Mutating a minibinder against a Pedobacter response regulator

The starting design is an 80-residue minibinder that lays two helices against a response regulator transcription factor from Pedobacter. All structures and outcomes here are computed, so treat them as plausible predictions that no experiment has checked.

Target: MLTCLAIDDDSSALELLTDYIAEQPELKLSKTFTNPLIALAAIEGLKNPVDIIFLDIEMPEMNGLELAKLIRHKTKRLVFTTGYASYALSSYEVNADDYLLKPISLTKFTQSLTKLSLKESQSMPQESQEYLLVKGTEHRNQLIKLKIEDLIFVEAQEKSTKILVNQEAFMSNSRFHEVMELLAETDLFVQVHRSFLVAKDQIKVLERSHIILYNGKTIKIGRMYAHVYAKLLKRN

Starting binder: NSEEDEEEDLEAIRSFLFWNLFRARGKRRQIRRLLRRGGGSEEALEEARRIAIAFIAELLEEAIEFAEGLIEILLERAAQ

Predicted starting complex, target first:
């Protein structure tokens, strides 16, 4: 039985996590907090560390990254939740074990738990924290770390690449073919157009001339990419 | 205009080749890991063979369809 805490100023987010944790027989949600200062005081009073803390980054009175620094030693595992991938990727100081991009699906939640169990187990499957490192645009040597499972599509720009992650579009100074190389082994993406690489699991509607993604975007299937239609049908 | 069309075709060909080159490199790495884990066993060799043959068949099918699409485009332009 693993003890969990959850900290998020949004009570709806806490309800979602509560429901997901309740579906996990090995987890027990000990307490939730909507106020980071109250959470800090309670956690500092713990005699023993808890097993997992789920911590929102975007909170009004205290940034979750700041709170994480103060409580890291009070938990075995730390999982961030955030609405924006850019905020999660800008902080490496806290040694977090994972992050979950809102809205959190049960599938992504369960996958995160599997990763955490594998870190505690001696039997190692070959998964699963696959990250894409791309050049940022703000500084010459800036690298941005993106979870591959959160990527929706990659679009070629002149000498750069547009990368769509759930709620944000990133511009990267990495060239499109450099991003293709990083993603090719994953077998998670399909090229539908000379300029578009798309996550297969994000395709809602497949037509002969285009695809429609779950986010509502329509992407044309290039005239020379007709094989994509047949390939995606075979996945049944 | 024919110069724009030619450049678009070359970009599509180049992009298709890069993607499939990278897929092939990734598949080679997957097979190497499988063989290493299998320690030279007959089972690992047969699995690696199945993976390689299936991947090559997939690439050939996709390349043929890509080429057919390109040929169709070129024929349409020649008829104008």

Residues numbered above 80 belong to the target, and the rest to the binder. On the binder's first helix, S15 hydrogen-bonds to Q191, W19 sits among mostly nonpolar target residues, and F22 lies against the helix bearing H177, M180 and E181. On the second, F66, L70 and I73 gather around M224 in a target loop, while glutamates pair with R223, K231 and K234. Each variant is made from, and compared with, the best design so far, called the template.

1. Q: What comes of combining D to Y at position 9, F to L at position 22 and I to V at position 73? A: The variant ranks far worse, so the starting design remains the template. Y9 and V73 keep their predecessors' partners, while L22 trades H177 for A184. Nearby, A12 and S15 lose their hold on R194. The first helix may have shifted, but no single mutation can be blamed.

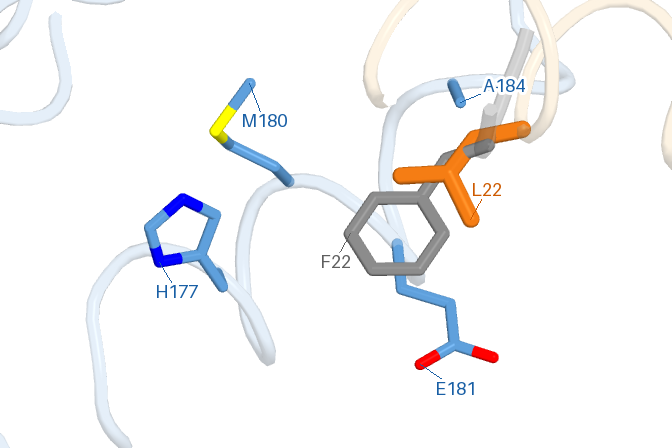
F to L at position 22 beside H177, M180, E181 and A184, with the old side chain gray, the new one orange and target residues blue. Each close-up shows one of several predicted models, with close polar atoms joined by dashes; the description keeps to bonds found in a majority of the models.

2. Q: How does L to F at position 70, on the second helix, fare? A: Predicted affinity is about the same, and the template stands. Either side chain rests against M224, so the larger ring seems to fit without adding anything.

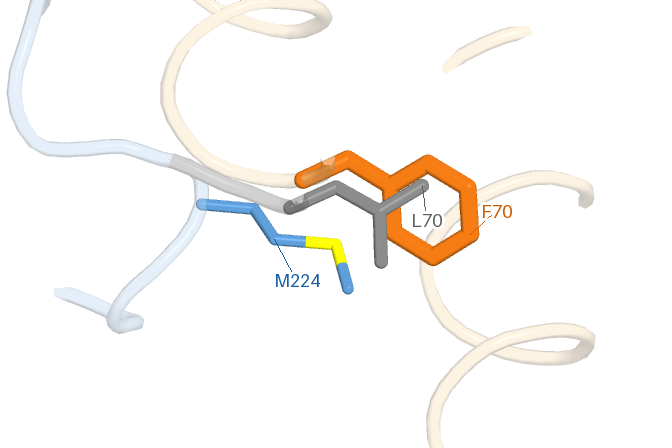
L to F at position 70, next to M224.

3. Q: What does A to N at position 12, on the first helix, do? A: The modelled interaction gets stronger, and N12 enters the template. Like alanine, it lies against R194 and M224. Yet the backbone hydrogen bond to Y225 disappears and D9 leaves M224, so the contacts do not explain the gain.

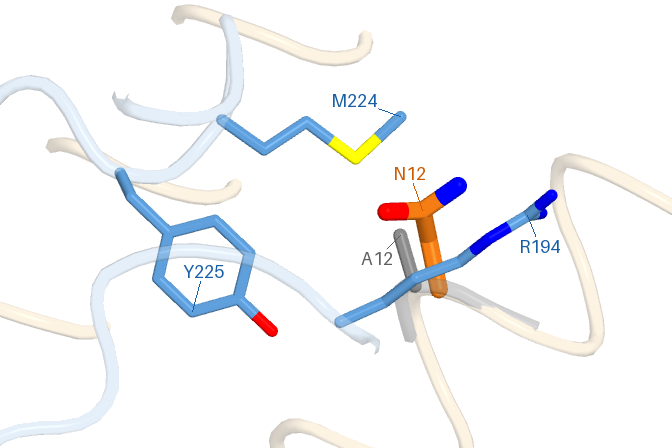
A to N at position 12, with R194, M224 and Y225.

4. Q: What follows from S to W at position 15? A: The variant is predicted to bind more weakly and is set aside. Serine hydrogen-bonds to Q191 and the backbone of R194. Tryptophan reaches F176, H177 and M180 and has a backbone hydrogen bond to Q191, but loses the one to R194. A small hydroxyl probably suits this polar spot better than a bulky ring.

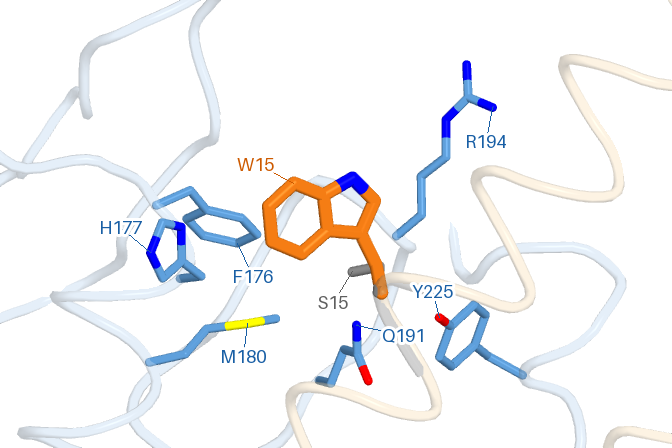
S to W at position 15, among F176, H177, M180, Q191, R194 and Y225.

5. Q: What is the effect of W to F at position 19? A: Computed binding goes down sharply, and tryptophan stays. W19 fills a pocket formed by M180, L183, A184, F189, Q191 and L197. Phenylalanine no longer reaches L183 or F189, which suggests that its smaller ring leaves part of the pocket empty.

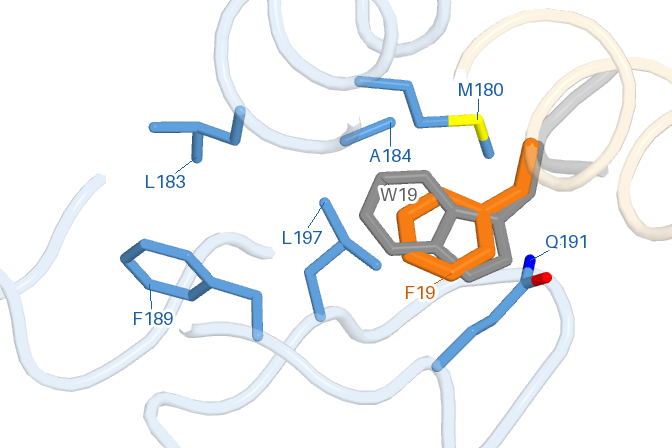
W to F at position 19, with M180, L183, A184, F189, Q191 and L197.

6. Q: How does E to R at position 62, on the second helix, compare? A: It ranks worse and is dropped. Glutamate lies against H227 and forms a salt bridge with K231. Arginine loses these contacts and puts a positive charge near that lysine, so repulsion is a likely cause.

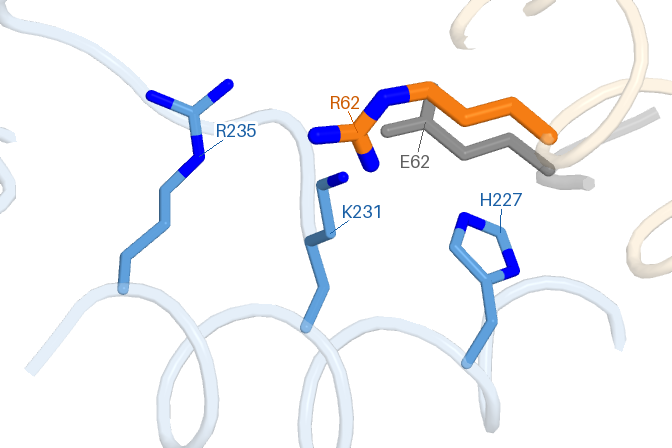
E to R at position 62, near H227, K231 and R235.

7. Q: What about W to L at position 19? A: The variant ranks far worse, leaving the template as it is. No reliable bound arrangement emerges, so its contacts cannot be read. Leucine is nonpolar but much smaller than tryptophan, and, as with phenylalanine, an underfilled pocket is the probable reason.

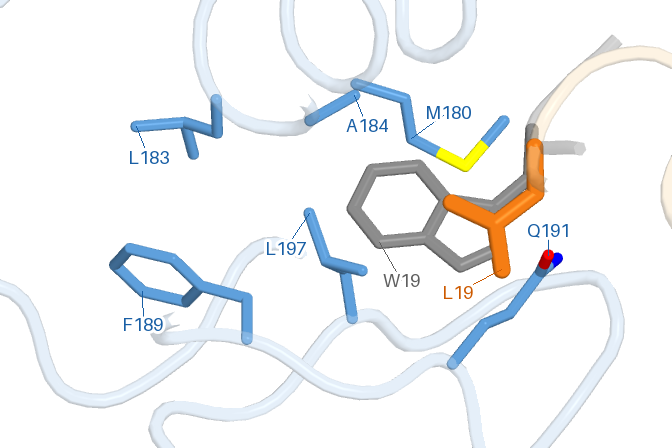
W to L at position 19, with M180, L183, A184, F189, Q191 and L197.

8. Q: What does F to L at position 22 do by itself? A: Predicted affinity is lower, so F22 remains. Leucine again gives up H177 and picks up A184, and the binder's R25 loses its salt bridge with E181. The branched side chain may sit awkwardly on this target helix and unsettle its neighbours.

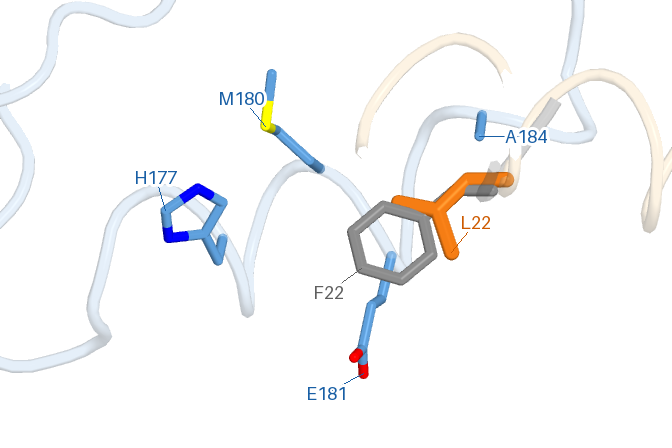
F to L at position 22, facing H177, M180, E181 and A184.

9. Q: Where does E to G at position 65 lead? A: The variant is predicted to bind more tightly and becomes the template. Glutamate rests on H227 and hydrogen-bonds to its backbone, whereas glycine only grazes H227 and M224. Lost contacts do not account for an improvement, though removing the side chain might relieve crowding.

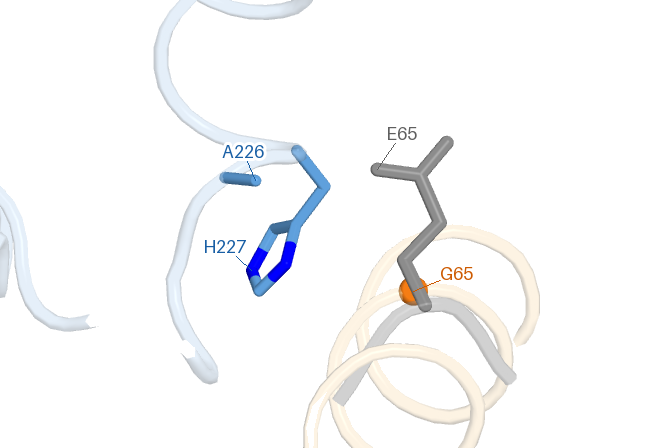
E to G at position 65, beside A226 and H227.

10. Q: How does the design respond to F to L at position 18? A: Computed binding holds roughly steady, and the mutation is not kept. F18 leans on H177, while leucine merely brushes H177 and M180. The ring's contact appears to contribute little.

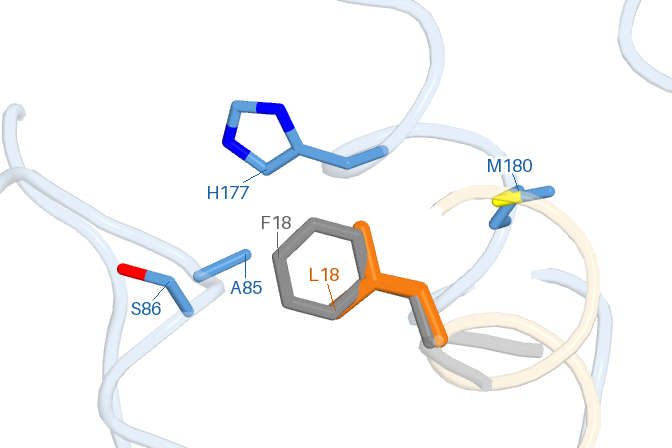
F to L at position 18, with H177 and M180, showing the old binder laid onto the new pose.

11. Q: And F to L at position 66, on the second helix? A: It ranks about level with the template, which is retained. Leucine keeps M224 and exchanges Y225 for H227. Meanwhile N12 gains contact with Y225, including a backbone hydrogen bond, and I13 meets M224. These adjustments may make up for the missing ring.

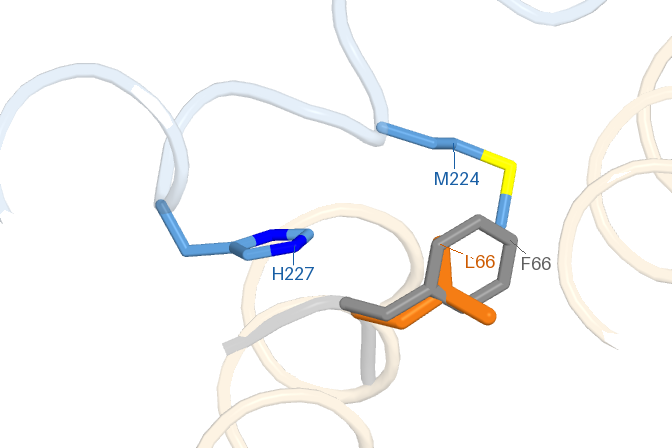
F to L at position 66, near M224 and H227, showing the old binder laid onto the new pose.

12. Q: What results from G to A at position 26, E to D at position 62 and G to A at position 69 together? A: Predicted affinity is higher, and all three join the template. Where the glycines hardly reach the target, A26 now rests on A184 and E185, and A69 on M224. D62 preserves the contact with H227 and the salt bridge with K231. The alanines may fill small gaps and steady their helices, but the credit cannot be divided among the mutations.

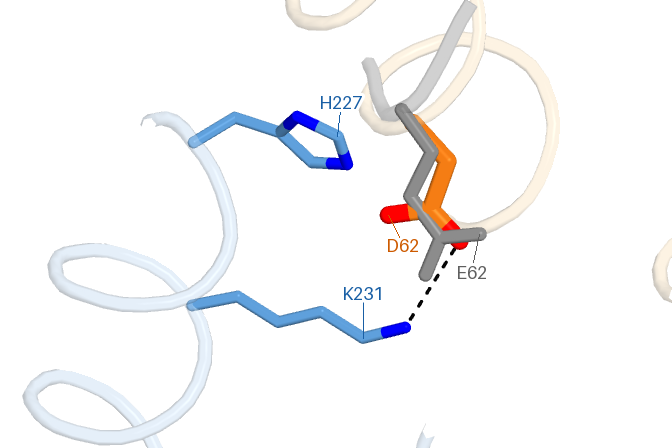
E to D at position 62, with H227 and K231.

13. Q: How do N to T at position 20, F to A at position 22 and L to I at position 60 fare together? A: The modelled interaction is essentially unchanged, and none is carried forward. Positions 20 and 60 make no lasting target contact before or after. A22 retains only E181, losing H177 and M180. New backbone hydrogen bonds from N12 and F16 to Y225, and R25's restored salt bridge with E181, might compensate.

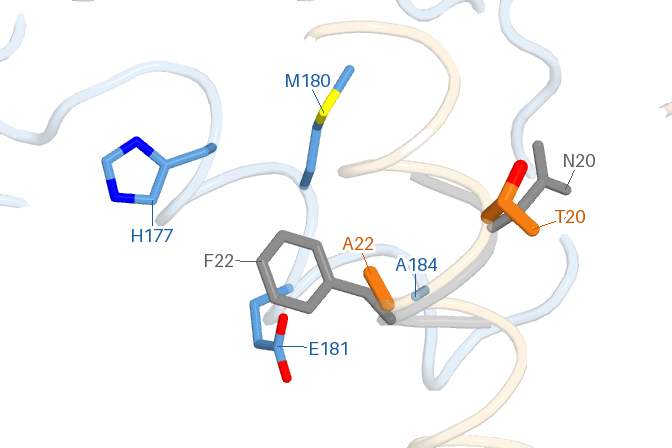
F to A at position 22 and N to T at position 20, with H177, M180, E181 and A184.

14. Q: What happens with F to A at position 22, G to L at position 65 and A to D at position 69? A: Computed binding goes down, so the template stays. A22 again touches only E181. L65 settles against H227, and D69 adds hydrogen bonds to H227 and the backbone of A226. However, D62 loses H227 and E11 loses its salt bridge with R194. The larger side chains may displace the binder, though this variant isolates no cause.

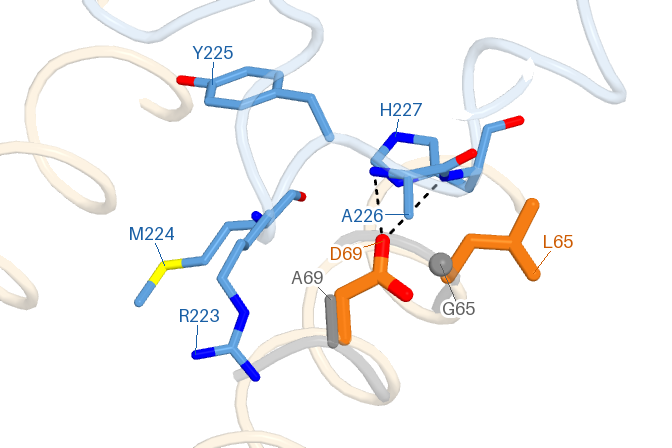
A to D at position 69 and G to L at position 65, along the target from R223 to H227.

15. Q: What does F to A at position 22 do alone? A: The variant ranks about the same, and the template keeps F22. Alanine gives up H177 and M180 at no clear cost, so the ring seems dispensable here. Leucine's earlier setback may therefore reflect its shape or the different template. This result also points to positions 65 and 69 as the likely trouble in variant 14.

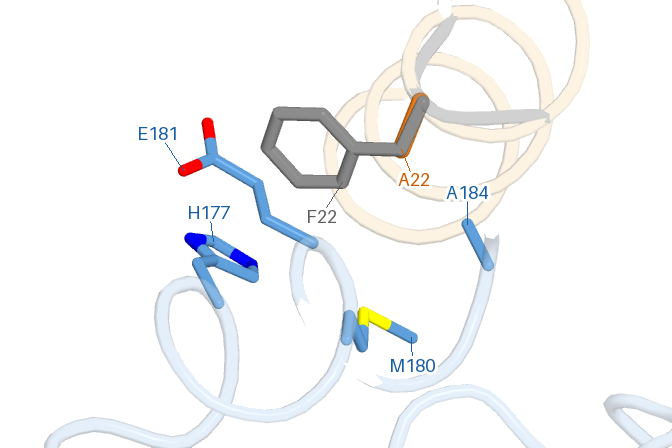
F to A at position 22, opposite H177, M180, E181 and A184.

16. Q: What comes of D to Q at position 9, E to K at position 61 and A to P at position 69? A: The variant ranks far worse and is discarded. In the template, D9 and A69 touch M224 and E61 pairs with K234, but the variant has no dependable placement to compare. Proline could disrupt the second helix and lysine could repel K234, although neither is tested alone.

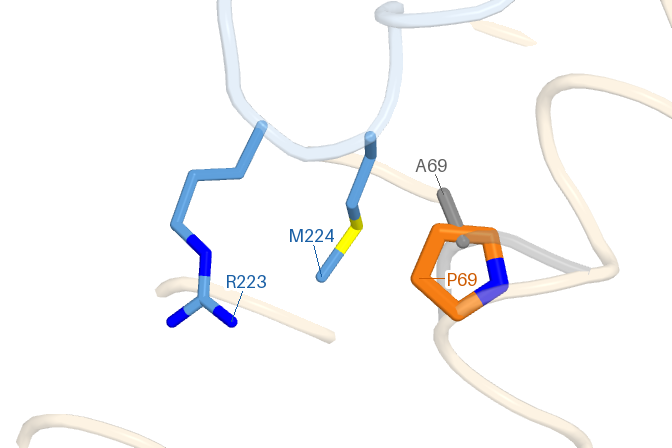
A to P at position 69, near R223 and M224, showing the variant laid onto the earlier design's pose.

17. Q: What is the effect of E to A at position 46, on the second helix? A: Predicted affinity hardly moves, and the template is unchanged. Neither side chain makes sustained contact with the target, which probably explains why.

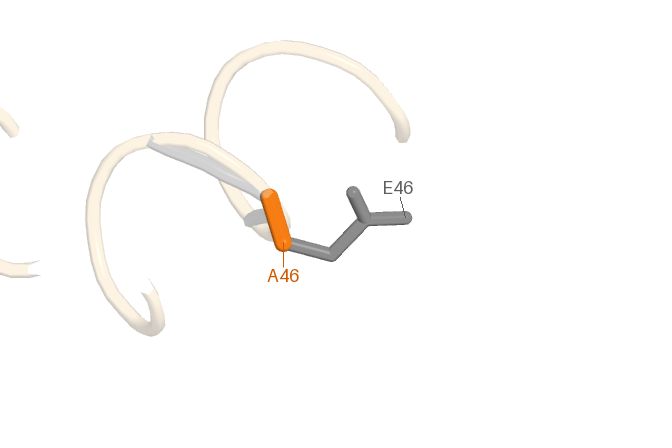
E to A at position 46, with no target residue close enough to draw.

The best design overall is variant 12, which carries N12, A26, D62, G65 and A69. It ranks far better than the start, and its interface is predicted with confidence.

Final binder: NSEEDEEEDLENIRSFLFWNLFRARAKRRQIRRLLRRGGGSEEALEEARRIAIAFIAELLEDAIGFAEALIEILLERAAQ

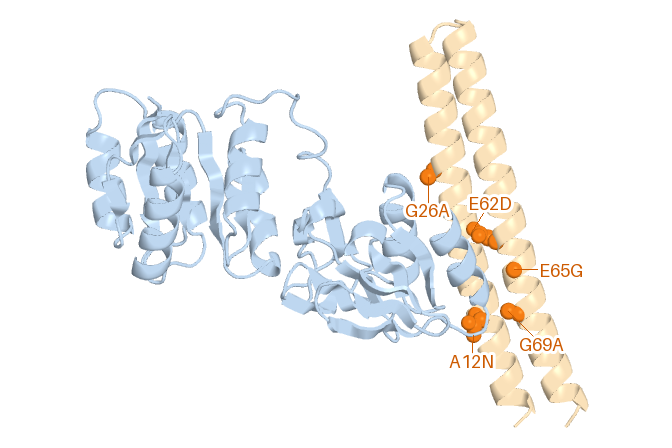
The final complex, with the target pale blue, the binder pale orange and side chains that differ from the start as orange spheres.

The predictions favor, above all, tryptophan at binder position 19, filling the pocket that includes L183 and F189. They prefer serine to tryptophan at 15, beside Q191 and R194, and asparagine to alanine at 12, for unclear reasons. Position 62 calls for an acidic side chain facing K231. Glycine is favored at 65, near H227, as are alanines at 26 and 69, though the alanines are supported only as part of a combination. Nonpolar side chains cover M224, with either leucine or phenylalanine serving at 66 and 70. Positions 18 and 46 tolerate the changes tried, and 22 accepts phenylalanine or alanine.

The predictions argue against a smaller residue at 19, a bulky ring at 15, leucine at 22 and a positive charge at 62. Less certainly, they discourage enlarging 65 and 69 together, placing proline at 69 or reversing the charge at 61.